Reading a nanobody's interface with NIF3, mutation by mutation

Our target is NGG1p interacting factor NIF3 from the Microgenomates group, possibly a single domain of it: MKYKLCIFAPDNPKMIERLIDVASQAGAGVMGKYSHCAFITKGVGTWKSEKGAHPFIGKVGETSTETEVKIEMICFTDSITDVVRAIREVHPYEEPAIDFWKLEE

Our starting binder is a nanobody: EVQLVESGGGLVQPGGSLRLSCAASGSDVDKYAKAWYRQAPGKGRELVAGITLSGSTNYADSVKGRFTISRDNAKNTLYLQMNSLRPEDTAVYYCAFVRLSPPGYDYTAYWGQGTLVTVSS

Predicted complex (target, then binder):
Amino acid sequence: MKYKLCIFAPDNPKMIERLIDVASQAGAGVMGKYSHCAFITKGVGTWKSEKGAHPFIGKVGETSTETEVKIEMICFTDSITDVVRAIREVHPYEEPAIDFWKLEE
Amino acid sequence: EVQLVESGGGLVQPGGSLRLSCAASGSDVDKYAKAWYRQAPGKGRELVAGITLSGSTNYADSVKGRFTISRDNAKNTLYLQMNSLRPEDTAVYYCAFVRLSPPGYDYTAYWGQGTLVTVSS
Repeated sequence: MKYKLCIFAPDNPKMIERLIDVASQAGAGVMGKYSHCAFITKGVGTWKSEKGAHPFIGKVGETSTETEVKIEMICFTDSITDVVRAIREVHPYEEPAIDFWKLEE
Repeated sequence: EVQLVESGGGLVQPGGSLRLSCAASGSDVDKYAKAWYRQAPGKGRELVAGITLSGSTNYADSVKGRFTISRDNAKNTLYLQMNSLRPEDTAVYYCAFVRLSPPGYDYTAYWGQGTLVTVSS
């Protein structure tokens, strides 16, 4: 049973490398004799800060954007809890978006 | 933990320039967005300039075009180049390392002790 793991992060090469490394050491992205297997998509996150928010980026009432990456890795069900914990320990965001879903095999 | 030490403040005439530095030490310093804040007498602390992990910058409207934030990640140092200084720029300037969380803003910061900038004739 495998999950597709998806990690959202800033577009920062050093941080991307660190996230893949800790995730792989915890069991993600392992395919036979290969480790650190990941696919990286660059993109743009968007949001709008509503009344009461104190945005570091952008202004209340305006749509804001930030360059981001999506990191995709395969992860077995037995490893997912350890992988998510390892990612959260090093992730620069306090509440990072980390999603996973089952793969049909 | 992160420790921050600002330097480069002082007395300067209107129209002058100063360069502030913030030396950082401690663990995981590269996981934070970085910013300069200032606090004028009798006022709250306000964001002056910020730089994210991706390198995106943002500035208070009052300093756009005059101030430039930059960083040297190899030296763990944050800079603020302040040009065309005005009396209203007089404040204590603070370096901050800030942990961000999109889409909401969650504020966890380490602060320096501040450096005084006085702009007067």

The site spans the target's loops around Phe56 and from His91 to Glu95, the strand residue Glu66, and a helix carrying Lys14 and Arg18. All three of the nanobody's CDR loops reach it. Every structure and outcome here is computed; none comes from an experiment.

Numbering runs sequentially along each chain, without an antibody scheme. Mutations are always in the binder, and each design is compared with the parent sequence, the best one so far.

1. We begin with Ser54→Phe in CDR2. The serine rests against the target's Asp11 and hydrogen-bonds to its Glu66. This is probably a far worse binder, and we drop it. The variant has no reliable pose, so we can only infer that a bulky ring without a hydroxyl suits this polar spot poorly.

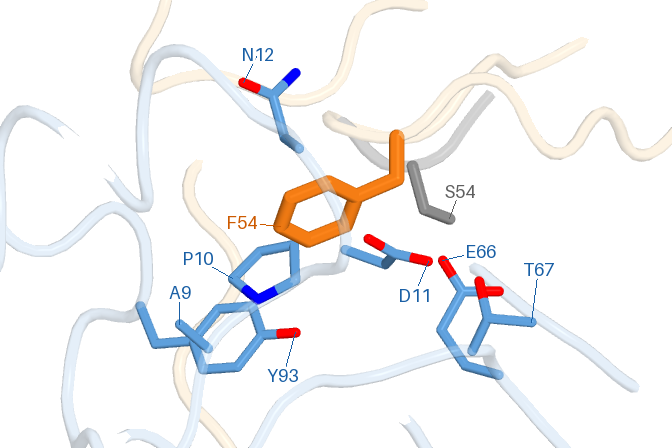
Ser54→Phe, laid onto the parent's pose near target Asp11 and Glu66, with the old side chain gray, the new one orange and target residues blue. Throughout, dashed lines are the polar contacts of just the one model drawn; the description keeps to bonds found in a majority of the models.

2. Next is Ala33→Arg/Leu100→Ile. Both original residues, in CDR1 and CDR3 respectively, lie against the target's Phe56, and Leu100 also pairs backbones with its Glu94. The mutations presumably make the binder much inferior to the parent sequence. Again no dependable pose emerges. A long, charged arginine may crowd Phe56, but we cannot separate the two changes.

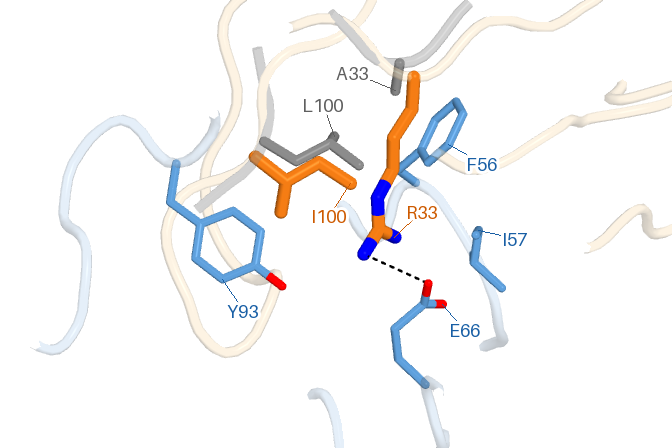
Ala33→Arg/Leu100→Ile beside target Phe56, Ile57 and Tyr93.

3. Now take Ile51→Val/Tyr105→Asp/Asp106→Asn. Ile51 in CDR2 grazes the target's Phe56, Tyr105 in CDR3 skims its His54 to Phe56, and Asp106 has no lasting contact. Together they produce a predicted gain in binding, giving us a new parent sequence. Asp105 packs against the target's Ala53 and His54 and hydrogen-bonds to the His54 backbone, while Val51 and Asn106 make only light contact. Short polar side chains may fit this loop better, though the credit is shared.

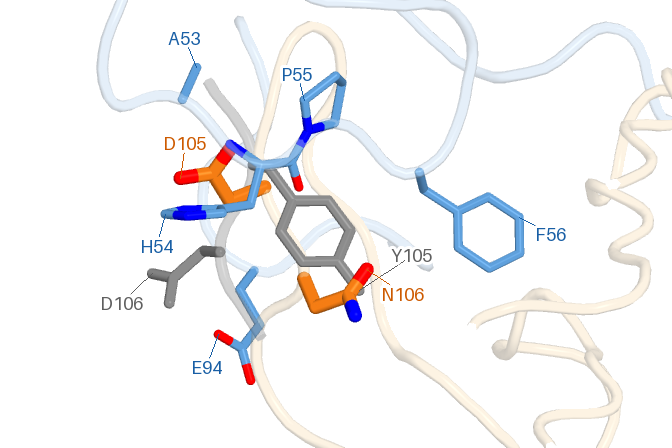
Tyr105→Asp/Asp106→Asn along target Ala53, His54, Pro55 and Phe56.

4. In Asn58→Leu, we replace a CDR2 amide that hydrogen-bonds to the backbone of the target's Phe56. Predicted affinity decreases, so Asn58 stays. Leucine only brushes Phe56 and Ile57, and the binder's Ser56 loses its bond to target Glu66. We have probably given up a polar anchor for very little packing.

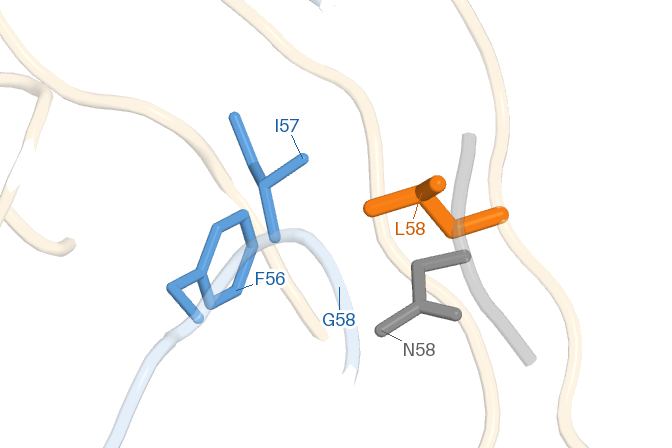
Asn58→Leu near target Phe56, Ile57 and Gly58.

5. Gly50→Gln adds a side chain where CDR2 hardly meets the target's Phe56. Computationally it looks like a wash, and we keep the glycine. Glutamine packs against Phe56 and bonds to its backbone, but the binder's Thr52 leaves that ring and its Ser56 releases target Glu66. The gains and losses seem to cancel.

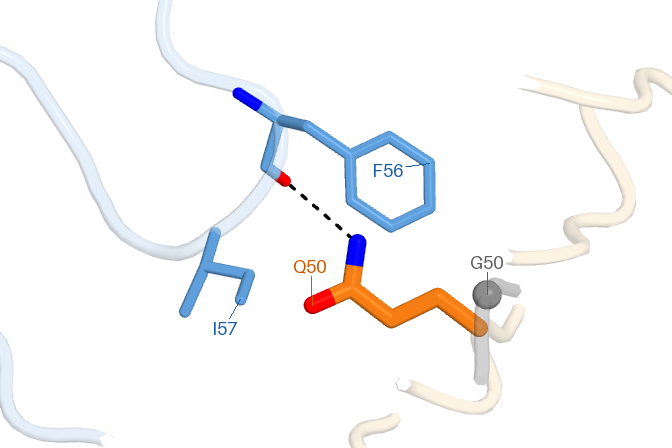
Gly50→Gln beside target Phe56 and Ile57.

6. Consider Thr52→Ile/Leu100→Gly. Thr52 in CDR2 touches the target's Phe56 and Ile57 and hydrogen-bonds to its Glu66; Leu100 leans on Phe56. This form is predicted to perform worse than the parent sequence. Isoleucine keeps the packing without the hydrogen bond, and glycine leaves Phe56 altogether. Either loss could be responsible.

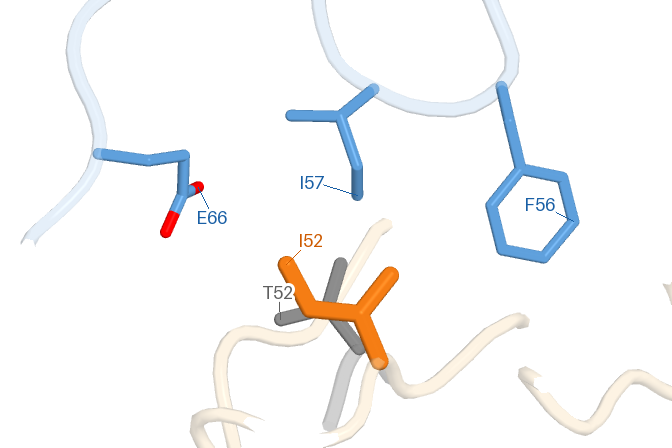
Thr52→Ile among target Phe56, Ile57 and Glu66.

7. We turn to Asp30→Glu/Leu100→Tyr. Asp30 in CDR1 forms a salt bridge with the target's Lys14, and Leu100 still sits against its Phe56. This is probably a better binder, and we carry both mutations forward. Tyr100 spreads across the target's Phe56, Ile57 and Tyr93 and pairs backbones with Glu94. The binder's Asn106 now bonds to the backbone of target His54 and Pro55. Glu30 has no stable contact here, so aromatic packing is the likelier explanation, although it is not isolated.

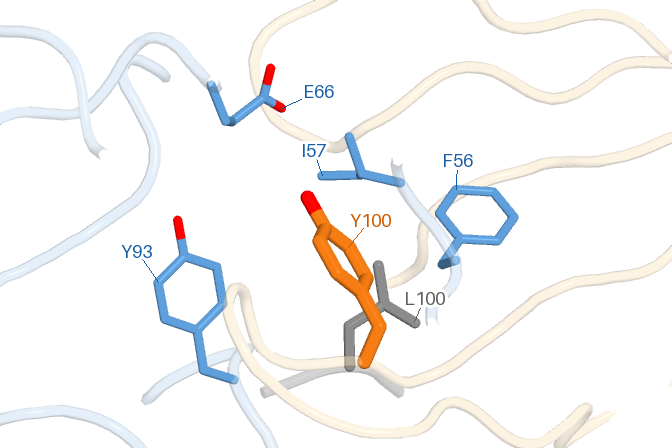
Leu100→Tyr among target Phe56, Ile57, Glu66 and Tyr93.

8. Thr52→Val swaps a hydroxyl for a methyl on the residue touching the target's Phe56, Ile57 and Glu66. It presumably leaves the binder inferior to the parent sequence. Valine retains only the Ile57 contact. Since the shape hardly changes, and isoleucine also lost the bond to Glu66, the hydroxyl probably matters.

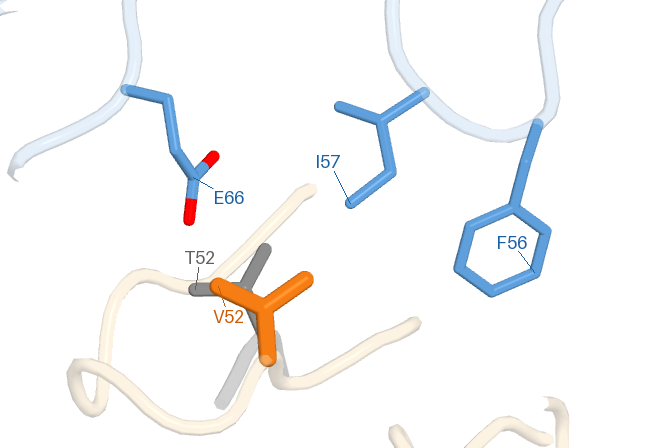
Thr52→Val facing target Phe56, Ile57 and Glu66.

9. With Ser101→Ile, we alter a CDR3 residue that hydrogen-bonds to the backbone of the target's Glu94 and Glu95. The result is a large predicted loss in binding. Isoleucine packs against Glu94 without those bonds, and the binder's neighboring Tyr100 loses its backbone pairing. A small hydroxyl side chain seems to hold the two loops in register.

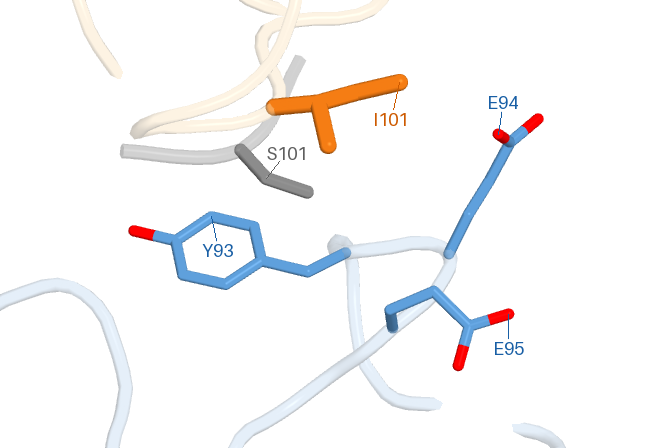
Ser101→Ile beside target Tyr93, Glu94 and Glu95.

10. Here we have Ser54→Trp/Pro102→Glu/Asn106→Leu. Ser54 touches the target's Asp11, Pro102 in CDR3 lies against its Trp47 and Tyr93, and Asn106 bonds to its His54 and Pro55 backbone. Predicted affinity falls sharply. Trp54 reaches the target's Pro10, Trp47 and Glu66, but the binder's Thr52 loses Glu66. Glu102 makes little contact, and Leu106 offers packing in place of side-chain hydrogen bonds. Bulk at position 54 is again suspect, though all three may contribute.

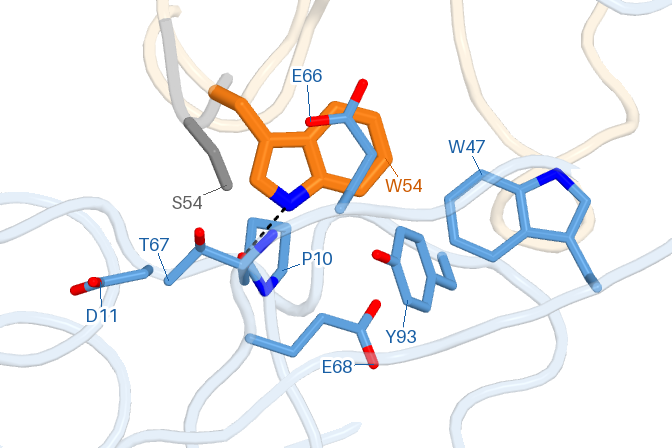
Ser54→Trp near target Pro10, Asp11, Trp47 and Glu66.

11. Ser101→Phe returns us to the serine bonded to the backbone of the target's Glu94 and Glu95. In the model it looks like a major downgrade. The ring finds the target's Trp47 and Tyr93, but the serine's bonds and Tyr100's backbone pairing disappear, as with isoleucine. Hydrophobic contact apparently cannot replace them.

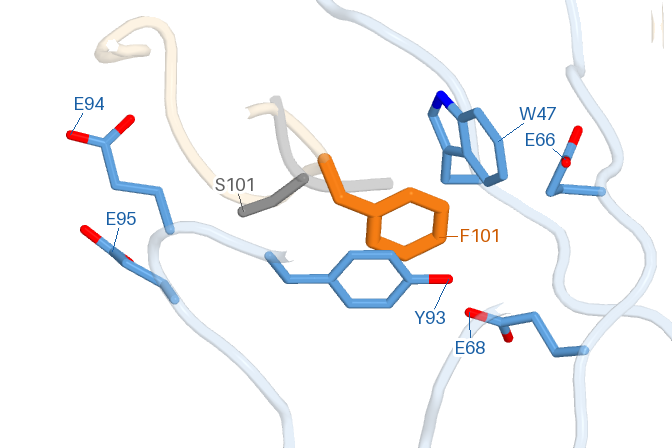
Ser101→Phe near target Trp47, Tyr93, Glu94 and Glu95.

12. Val51→Ile/Asp105→Tyr restores two starting residues. Val51 only skims the target's Phe56, while Asp105 bonds to its His54 backbone. This form is expected to perform worse than the parent sequence. Neither restored residue holds a contact, and the binder's Asn106 loses its bonds to His54. Asp105 plausibly steadies this stretch, but position 51 changes too.

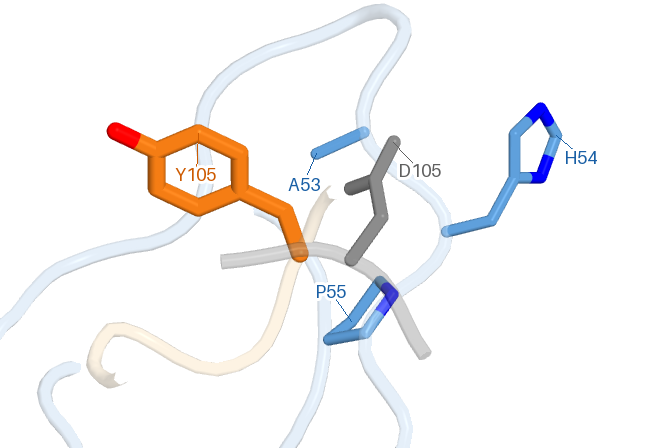
Asp105→Tyr beside target Ala53, His54 and Pro55.

13. In Glu30→Ala/Val51→Ile, the glutamate has no persistent partner and the valine lightly touches the target's Phe56. This is probably a worse binder. Ala30 grazes the target's Met15, Ile51 grazes Phe56, and the binder's Tyr100 loses its pairing with target Glu94. The local contacts do not explain the outcome. Ile51 appears in both this design and the previous one, so Val51 may matter indirectly.

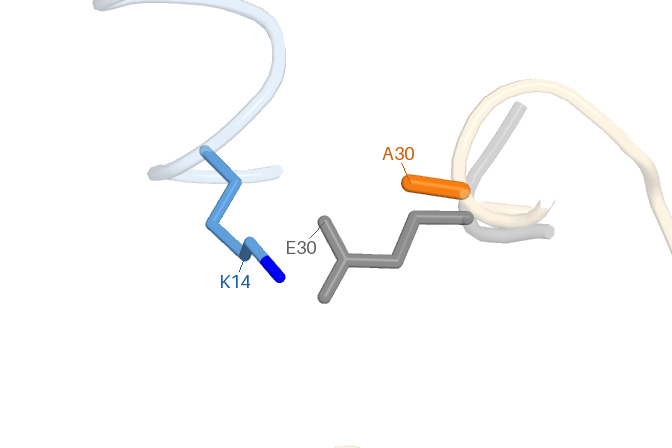
Glu30→Ala near target Lys14.

14. Val98→Met changes a CDR3 residue packed against the target's Phe56. It presumably yields a binder inferior to the parent sequence. Methionine still touches the ring, but the binder's Tyr100 loses target Tyr93 and its Asn106 loses the bonds to target His54. The longer chain may push CDR3 out of place.

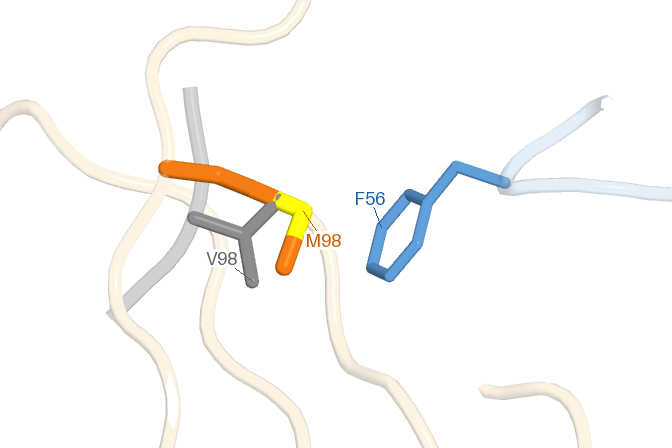
Val98→Met against target Phe56.

15. Now comes Lys34→Arg/Gly50→Glu/Tyr100→Asp. Lys34 in CDR1 and Gly50 just reach the target's Phe56, while Tyr100 covers its Phe56, Ile57 and Tyr93. The combination produces a steep predicted loss in binding. None of the new residues makes firm contact, and the binder's Ala33 and Ala35 come away from Phe56. Acids probably suit this hydrophobic patch badly, though no single mutation can be blamed.

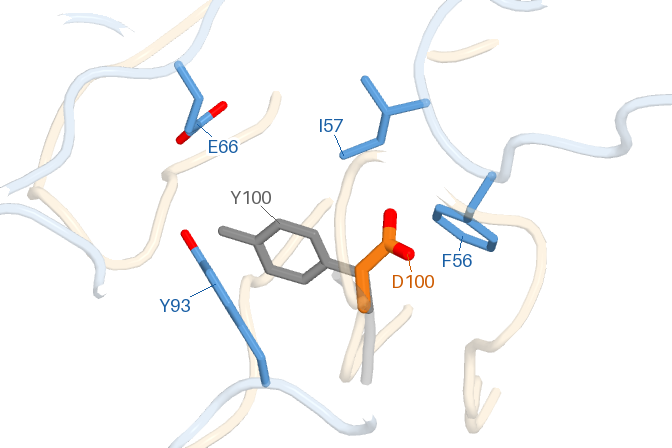
Tyr100→Asp among target Phe56, Ile57, Glu66 and Tyr93.

16. Lys31→Trp replaces a CDR1 lysine that only brushes the target's Pro92. Predicted affinity increases, and we keep the mutation. Tryptophan packs against the target's Lys14, Met15, Arg18 and Pro92, and the binder's Asp28 regains a salt bridge with Arg18. The broad ring probably fills space between helix and loop, while removing a positive charge from basic surroundings.

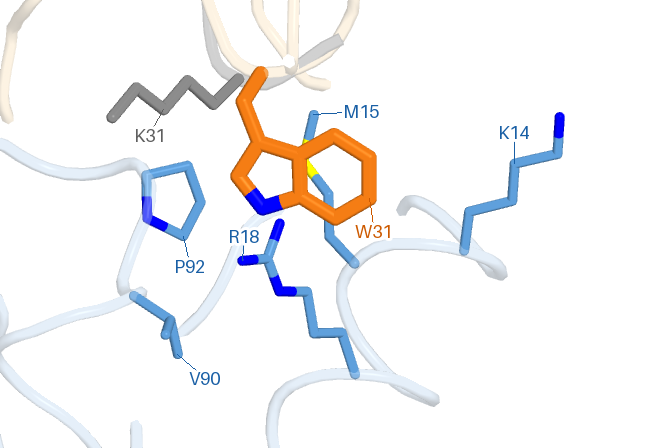
Lys31→Trp among target Lys14, Met15, Arg18 and Pro92.

That makes design 16 our best overall, carrying Asp30→Glu/Lys31→Trp/Ile51→Val/Leu100→Tyr/Tyr105→Asp/Asp106→Asn. It is predicted to bind far better than the start, with moderate confidence in the modelled interface.

Its sequence is: EVQLVESGGGLVQPGGSLRLSCAASGSDVEWYAKAWYRQAPGKGRELVAGVTLSGSTNYADSVKGRFTISRDNAKNTLYLQMNSLRPEDTAVYYCAFVRYSPPGDNYTAYWGQGTLVTVSS

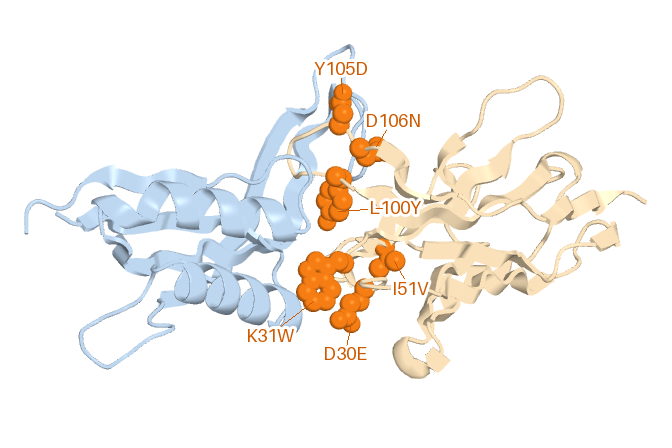
The final complex, with the target pale blue, the binder pale orange and side chains that differ from the start as orange spheres.

So what does this target want? Around its Phe56 and Ile57, the predictions favor an aromatic residue at binder position 100, with compact neighbors such as Ala33, Ala35 and Val98. Against its helix, they favor tryptophan at position 31; in the final model, the binder's Asp28 and Glu30 also pair with target Arg18 and Lys14.

Elsewhere they favor small polar side chains: Thr52 for the target's Glu66, Ser54 beside its Asp11, Ser101 for its Glu94 and Glu95 backbone, and Asn58 near its Phe56. Asp105 and Asn106 line the target's His54 loop, though their support, like that for Tyr100 and Val51, comes from combined mutations.

The predictions argue against replacing those hydrogen-bonding residues with hydrophobic ones, especially at positions 54 and 101, against lengthening position 98, and, more tentatively, against crowding Phe56 with charge. Bulk is favored where it fills open space and leaves the polar anchors intact.